A glutamate sits among the hydrophobic side chains of one helix in a DinB-like domain-containing protein from Bacteroidota. That helix and a neighbouring one near the start of the chain form the site for an 82-residue helical minibinder. All structures and binding outcomes here come from computation, and none from measurement.

The target: MSLVGAAKNEILVVVNQALLDFNHINSESWNEKPNPNQWSRKELLGHLIDSASNNLRRLIVGQYEQGTKIVYHQDEWVSYQNYQEMDIDDLKMLWKLMNEQIARVIGRIPQSKLDNTCDTGKAGVEIHNLVYFIEDYIVHLNYHLKQINDPNFNTHK

The starting binder: SLSEATQERISAVALRMLLLAHQSKDPELKRRAEEYKRIVASGTEEEQIAALRRFLAAFERAAGDDPEMRRYAREMRELLAQ

The predicted pose of the binder on its target:
Amino acid sequence: MSLVGAAKNEILVVVNQALLDFNHINSESWNEKPNPNQWSRKELLGHLIDSASNNLRRLIVGQYEQGTKIVYHQDEWVSYQNYQEMDIDDLKMLWKLMNEQIARVIGRIPQSKLDNTCDTGKAGVEIHNLVYFIEDYIVHLNYHLKQINDPNFNTHK
Amino acid sequence: SLSEATQERISAVALRMLLLAHQSKDPELKRRAEEYKRIVASGTEEEQIAALRRFLAAFERAAGDDPEMRRYAREMRELLAQ
Repeated sequence: MSLVGAAKNEILVVVNQALLDFNHINSESWNEKPNPNQWSRKELLGHLIDSASNNLRRLIVGQYEQGTKIVYHQDEWVSYQNYQEMDIDDLKMLWKLMNEQIARVIGRIPQSKLDNTCDTGKAGVEIHNLVYFIEDYIVHLNYHLKQINDPNFNTHK
Repeated sequence: SLSEATQERISAVALRMLLLAHQSKDPELKRRAEEYKRIVASGTEEEQIAALRRFLAAFERAAGDDPEMRRYAREMRELLAQ
């Protein structure tokens, strides 16, 4: 098994564990905002859906183009998605399925395409290969899952 | 040649080492992790194993008393000794 197979399995393990952990968060706690200018747990989970969507695009386009600029603006995405108004069970299911799909795509990337690139620069050029996007996706996923599952979410600064 | 199960475990442990190296402030560990990722993308199997051995050496030096890092370092050392 290559690095992509390991990454596929890691994402699936992380997602399955997170879904179990989410059962300890009551419905009111999902909607709470630490203050008006900070995302709720729902909006953080929605941000992870947006990350899956945009990085799935990078991982697919990167297999047949080189250096394609694929960027997104996370605040606008969360705002226009209106995750705060979604049913939490629907939000969890969407998040689960998006991650299952990106994991399936990752696990099938041929060795010959791993050095292909996308540009993620918002203000200039920032070139990365597909190995970078795979690692960065998992790092970002773990970072925000730690925030969501923090019992002190509303008391942290 | 290495068994399929061994190759799978090497890949799984290497990924865990990369994720832990990402969190590290040790400059040599981060350099070797970046080198390994580059060689994974474009190198031969022999080059990938050689880069993994260099990354493991830096990972072992950076581990200190961290029990998670020490566990993965030991496991990878054993896997590469087969």

The glutamate is the target's Glu135, which starts in a salt bridge with Lys37 on the binder's second helix. The binder's first helix runs from the target's Met1 past Glu10 to Ile138 and Val139. Each round mutates the best binder so far, called the parent, and is compared with it.

What does L18K do in the first helix?

Result: predicted binding is greatly reduced. The binder's Leu18 only grazes the target's Leu3 and Glu135, yet with lysine the complex cannot be modelled reliably. Leucine may support the binder's own fold, or a charge may sit poorly beside Leu3.

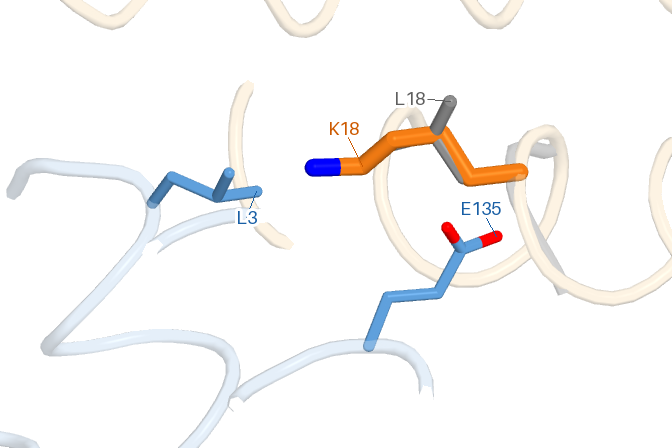
L18K laid onto the parent's pose near the target's Leu3 and Glu135, with the old side chain gray, the new one orange and target residues blue. Only one of the repeated predictions is pictured each time, with dashes for its possible hydrogen bonds; a bond that most other predictions lack is treated as absent in the text.

How does L15F fare?

Result: predicted binding is improved, and this becomes the parent. Like the leucine, Phe15 lies against the target's Leu3, Ala6, Ala7, Glu10 and Ile138, so the broader ring probably fills this largely nonpolar patch better. The binder's Leu19 also gains contact with Glu135 and Val139, and its Glu34 no longer sits close to the like-charged Glu135, though its Val40 loses hold of the target.

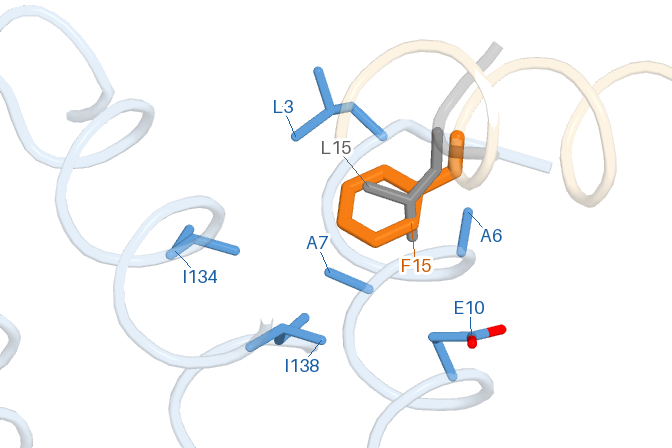
L15F with the target's Leu3, Ala6, Ala7, Glu10, Ile134 and Ile138.

What about L18H/L19I/A41H?

Result: predicted binding is sharply reduced, with no dependable placement of the binder. In the parent, Leu18 is marginal to the interface, Leu19 covers the target's Glu135, Ile138 and Val139, and Ala41 meets its Gln111. Added polarity, branching or bulk could each disturb the fit, but their effects cannot be separated.

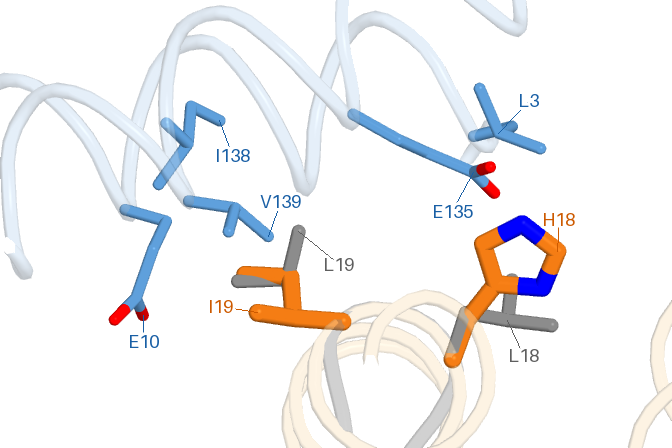
L19I and L18H laid onto the parent's pose, with the target's Leu3, Glu10, Glu135, Ile138 and Val139.

What follows from A12W?

Result: a large reduction in predicted binding. Ala12 brushes the target's Met1, and tryptophan only skims Ala6 and Glu10. Meanwhile the binder's Leu19 leaves Glu135 and Val139, and its Glu34 again approaches Glu135. The bulky ring seems to shift the binder while gaining little itself.

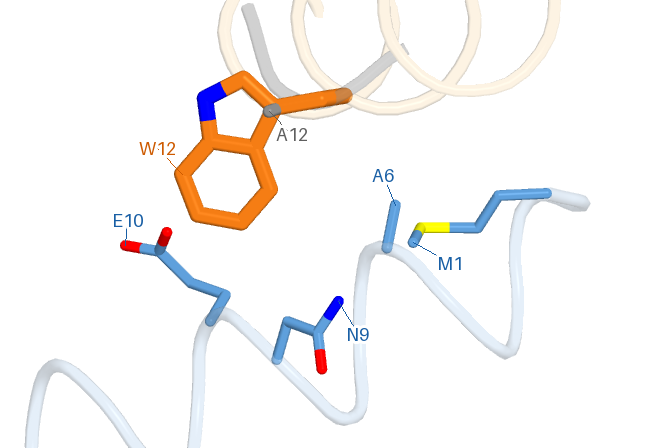
A12W beside the target's Met1, Ala6, Asn9 and Glu10.

How does the binder respond to S11A/R16V/K37E?

Result: predicted binding is heavily reduced, and the binder finds no clear position. The mutations remove Ser11's hydrogen bond to the target's Met1 backbone and the salt bridges from Arg16 to Glu10 and from Lys37 to Glu135. Placing an acid opposite Glu135 is probably unfavorable too, although no single mutation can be blamed.

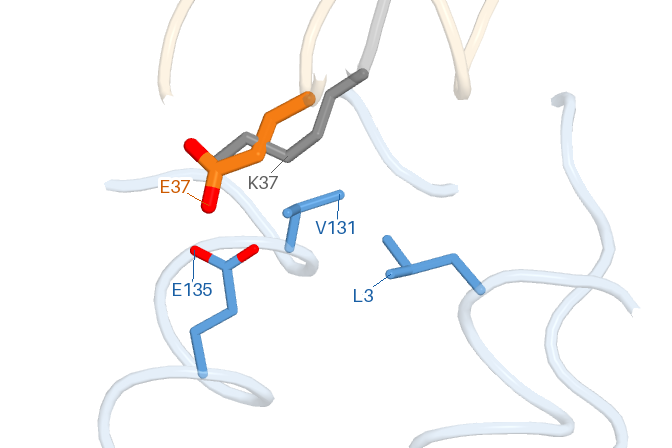
K37E with the target's Leu3, Val131 and Glu135.

What happens with A12Y?

Result: predicted binding is greatly reduced. Tyrosine makes only glancing contact with the target's Ala6. As with tryptophan, the binder's Leu19 moves from Glu135 and Val139 toward Glu10, suggesting that a large ring here pushes the first helix out of place.

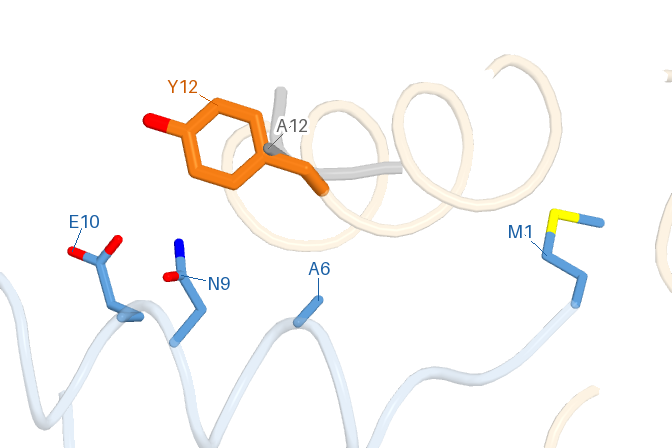
A12Y beside the target's Met1, Ala6, Asn9 and Glu10.

And H22Y, farther along that helix?

Result: predicted binding is much reduced, and the arrangement of the complex becomes uncertain. The parent's His22 nestles against the target's Tyr132 and Val139 and hydrogen bonds to Glu135 and Asp136. Tyrosine is longer and carries its polar group at the tip, so it probably cannot reproduce that geometry.

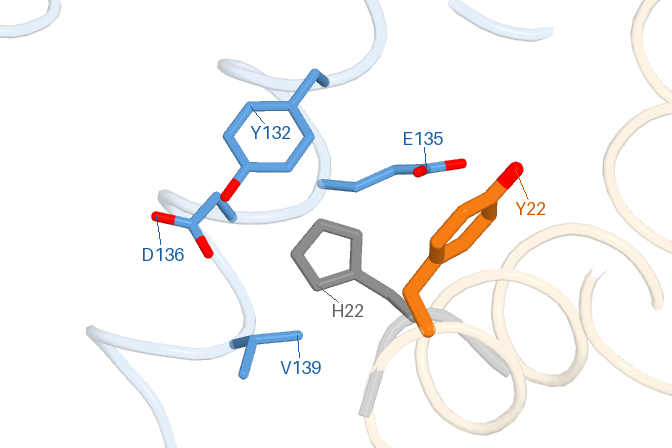
H22Y laid onto the parent's pose, with the target's Tyr132, Glu135, Asp136 and Val139.

What is the effect of R16Y?

Result: a steep reduction in predicted binding. Tyrosine still touches the target's Glu10 and hydrogen bonds to it, but arginine's salt bridge is gone. A neutral partner appears to be a poor substitute for a positive charge here.

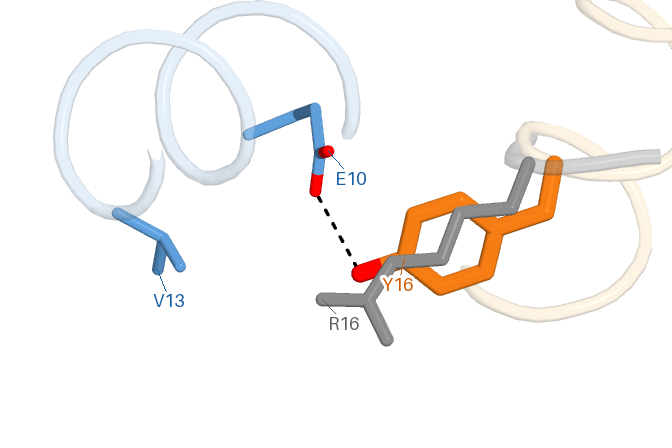
R16Y with the target's Glu10 and Val13.

How do A12D/F15W/R16Y behave together?

Result: predicted binding is greatly reduced, with no trustworthy model of the complex. Aspartate adds an acid near the target's Glu10, tryptophan enlarges the ring facing Ala6, Ala7 and Ile138, and tyrosine removes a salt bridge. R16Y is costly alone, so this says little about the other two mutations.

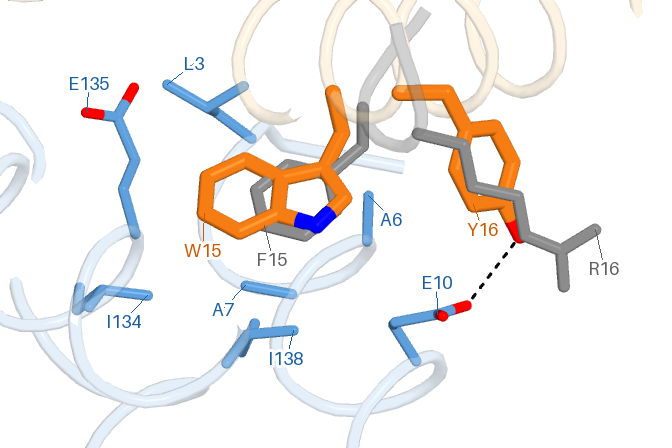
F15W and R16Y with the target's Leu3, Ala6, Ala7, Glu10, Ile134, Glu135 and Ile138.

What does K37Q do in the second helix?

Result: predicted binding is sharply reduced, and the binder's placement is unresolved. Lys37 leans on the target's Leu3 and pairs with Glu135. Glutamine is polar but uncharged, so the lost salt bridge is the likely cause, consistent with the earlier round containing K37E.

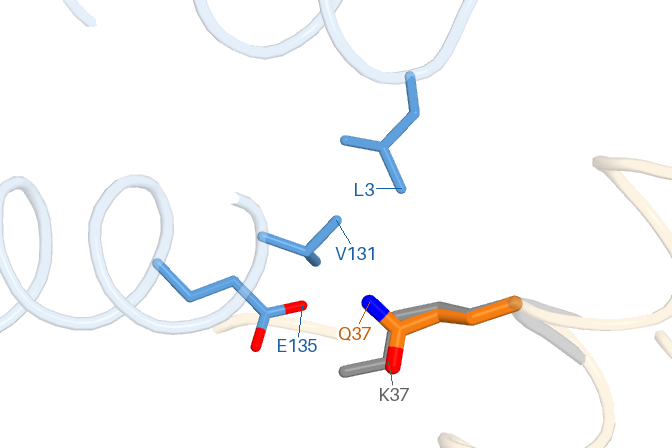
K37Q laid onto the parent's pose, with the target's Leu3, Val131 and Glu135.

Where does Q23E lead?

Result: predicted binding is reduced by a wide margin. Gln23 rests on the target's Val139, whereas glutamate makes no lasting contact. The binder's Leu19 also slips off Glu135 and Val139, and its His22 off Tyr132. As the shape hardly changes, the likely problem is negative charge near the target's Glu135 and Asp136.

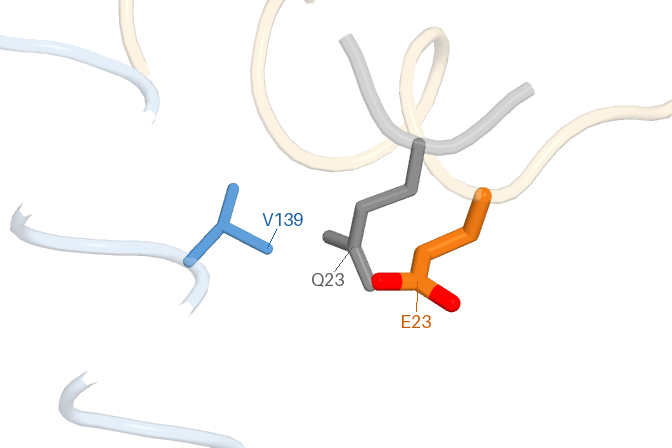
Q23E beside the target's Val139.

What comes of F15I/L18F/H22K?

Result: predicted binding is severely reduced, leaving no reliable docking arrangement. Isoleucine removes the ring from the target's Ala6, Ala7 and Ile138 patch, phenylalanine adds bulk near Leu3, and lysine replaces the histidine bonded to Glu135 and Asp136. Lysine might suit those acids, but its own effect is hidden in the combination.

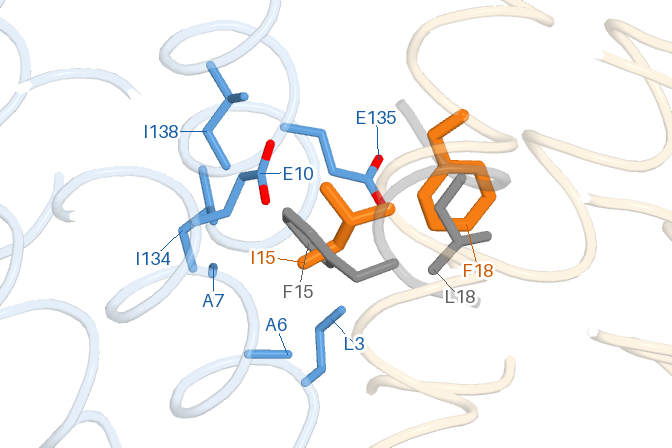
F15I and L18F with the target's Leu3, Ala6, Ala7, Glu10, Ile134, Glu135 and Ile138.

How does L19H compare with the parent?

Result: predicted binding is greatly reduced, and the binder cannot be placed with confidence. Leu19 lies across the target's Ile138 and Val139 and alongside Glu135. A flat, polar histidine is probably a poor match for that mostly greasy surface.

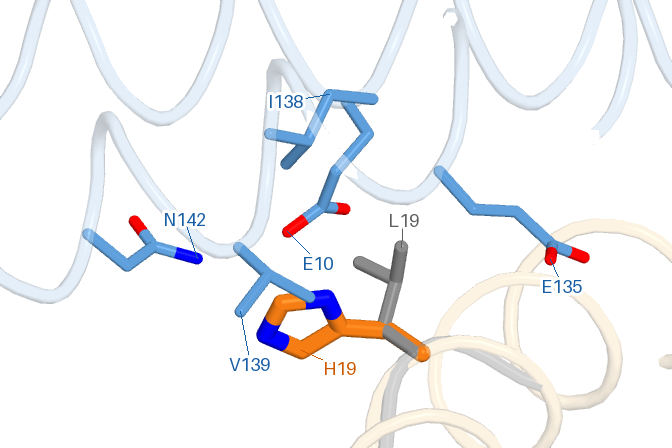
L19H laid onto the parent's pose, with the target's Glu10, Glu135, Ile138, Val139 and Asn142.

What does A12P change?

Result: predicted binding is essentially unchanged, and the parent stays. Proline makes no steady contact, the binder's Ser11 loses its hydrogen bond to Met1, and its Phe15 loses the target's Leu3. Those contacts seem dispensable here. Proline often strains a helix, but its compactness may explain why it fares better than the aromatics.

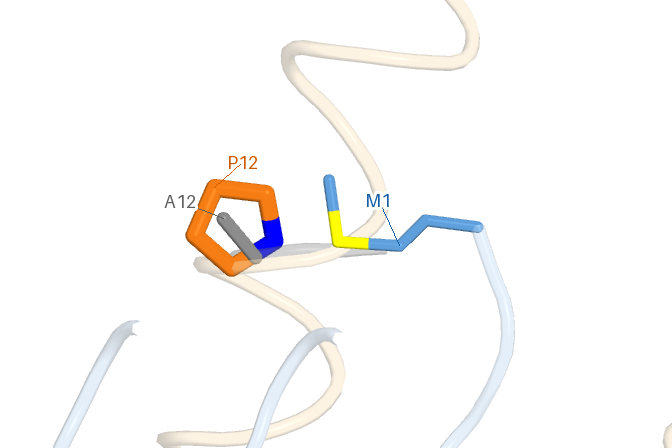
A12P near the target's Met1.

What happens with V40L/L52V/Y72N?

Result: predicted binding is improved, making this the new parent. Val40 has no steady target contact, while the longer Leu40 reaches the target's Leu3, which the binder's Phe15 now leaves. Positions 52 and 72, in the third and fourth helices, stay off the interface. The new hydrophobic contact is a plausible explanation, but V40L is not tested alone, and the other mutations could act through the fold.

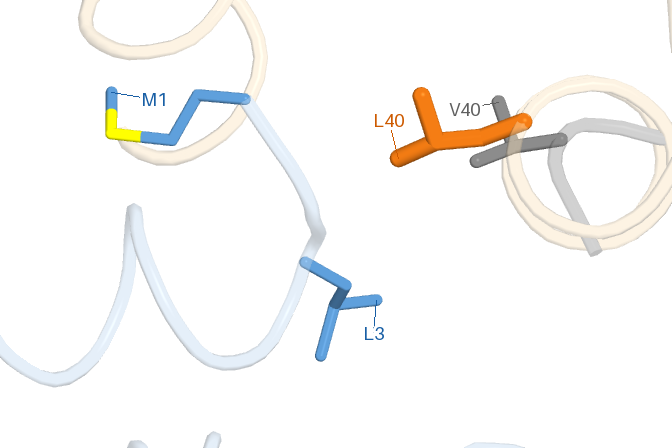
V40L with the target's Met1 and Leu3.

How does E8T fare in the first helix?

Result: predicted binding is about the same, so the mutation is not kept. Glu8 only brushes the target's Met1, and threonine has no persistent contact. This position appears to contribute little.

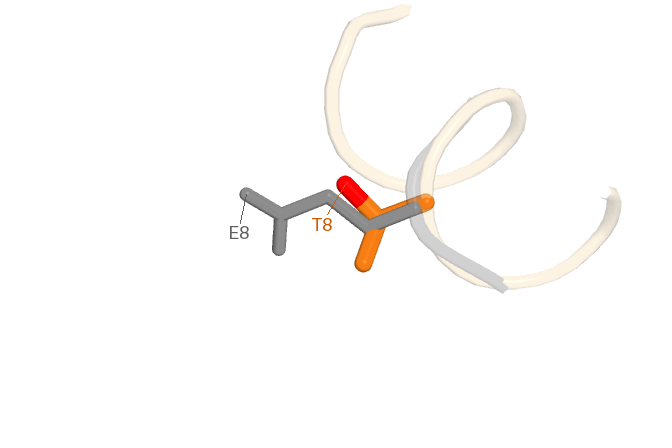
E8T, with no target residue close enough to be drawn.

The best design overall carries L15F/V40L/L52V/Y72N. Its predicted binding is greatly improved over the start, and its interface is modelled with confidence.

The final binder: SLSEATQERISAVAFRMLLLAHQSKDPELKRRAEEYKRILASGTEEEQIAAVRRFLAAFERAAGDDPEMRRNAREMRELLAQ

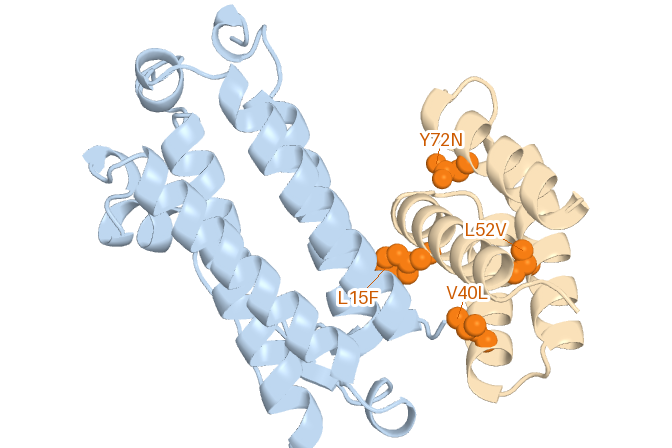
The final complex, with the target pale blue, the binder pale orange and side chains that differ from the start as orange spheres.

For this target, the predictions favor hydrophobic contacts flanked by partners for its acids. On the binder, that means phenylalanine at 15 against the target's Ala6, Ala7 and Ile138, leucine at 19 over Ile138 and Val139, and, less certainly, leucine at 40 against Leu3. They favor positive charges at 16 and 37, facing the target's Glu10 and Glu135, a hydrogen-bonding histidine at 22 for Glu135 and Asp136, and neutral glutamine at 23 beside Val139.

They also favor keeping position 12 compact and retaining Leu18, despite its slight contact. The changes to avoid are large aromatics at 12, lysine at 18, a polar ring at 19, tyrosine at 22, an acid at 23 and the loss of either salt bridge.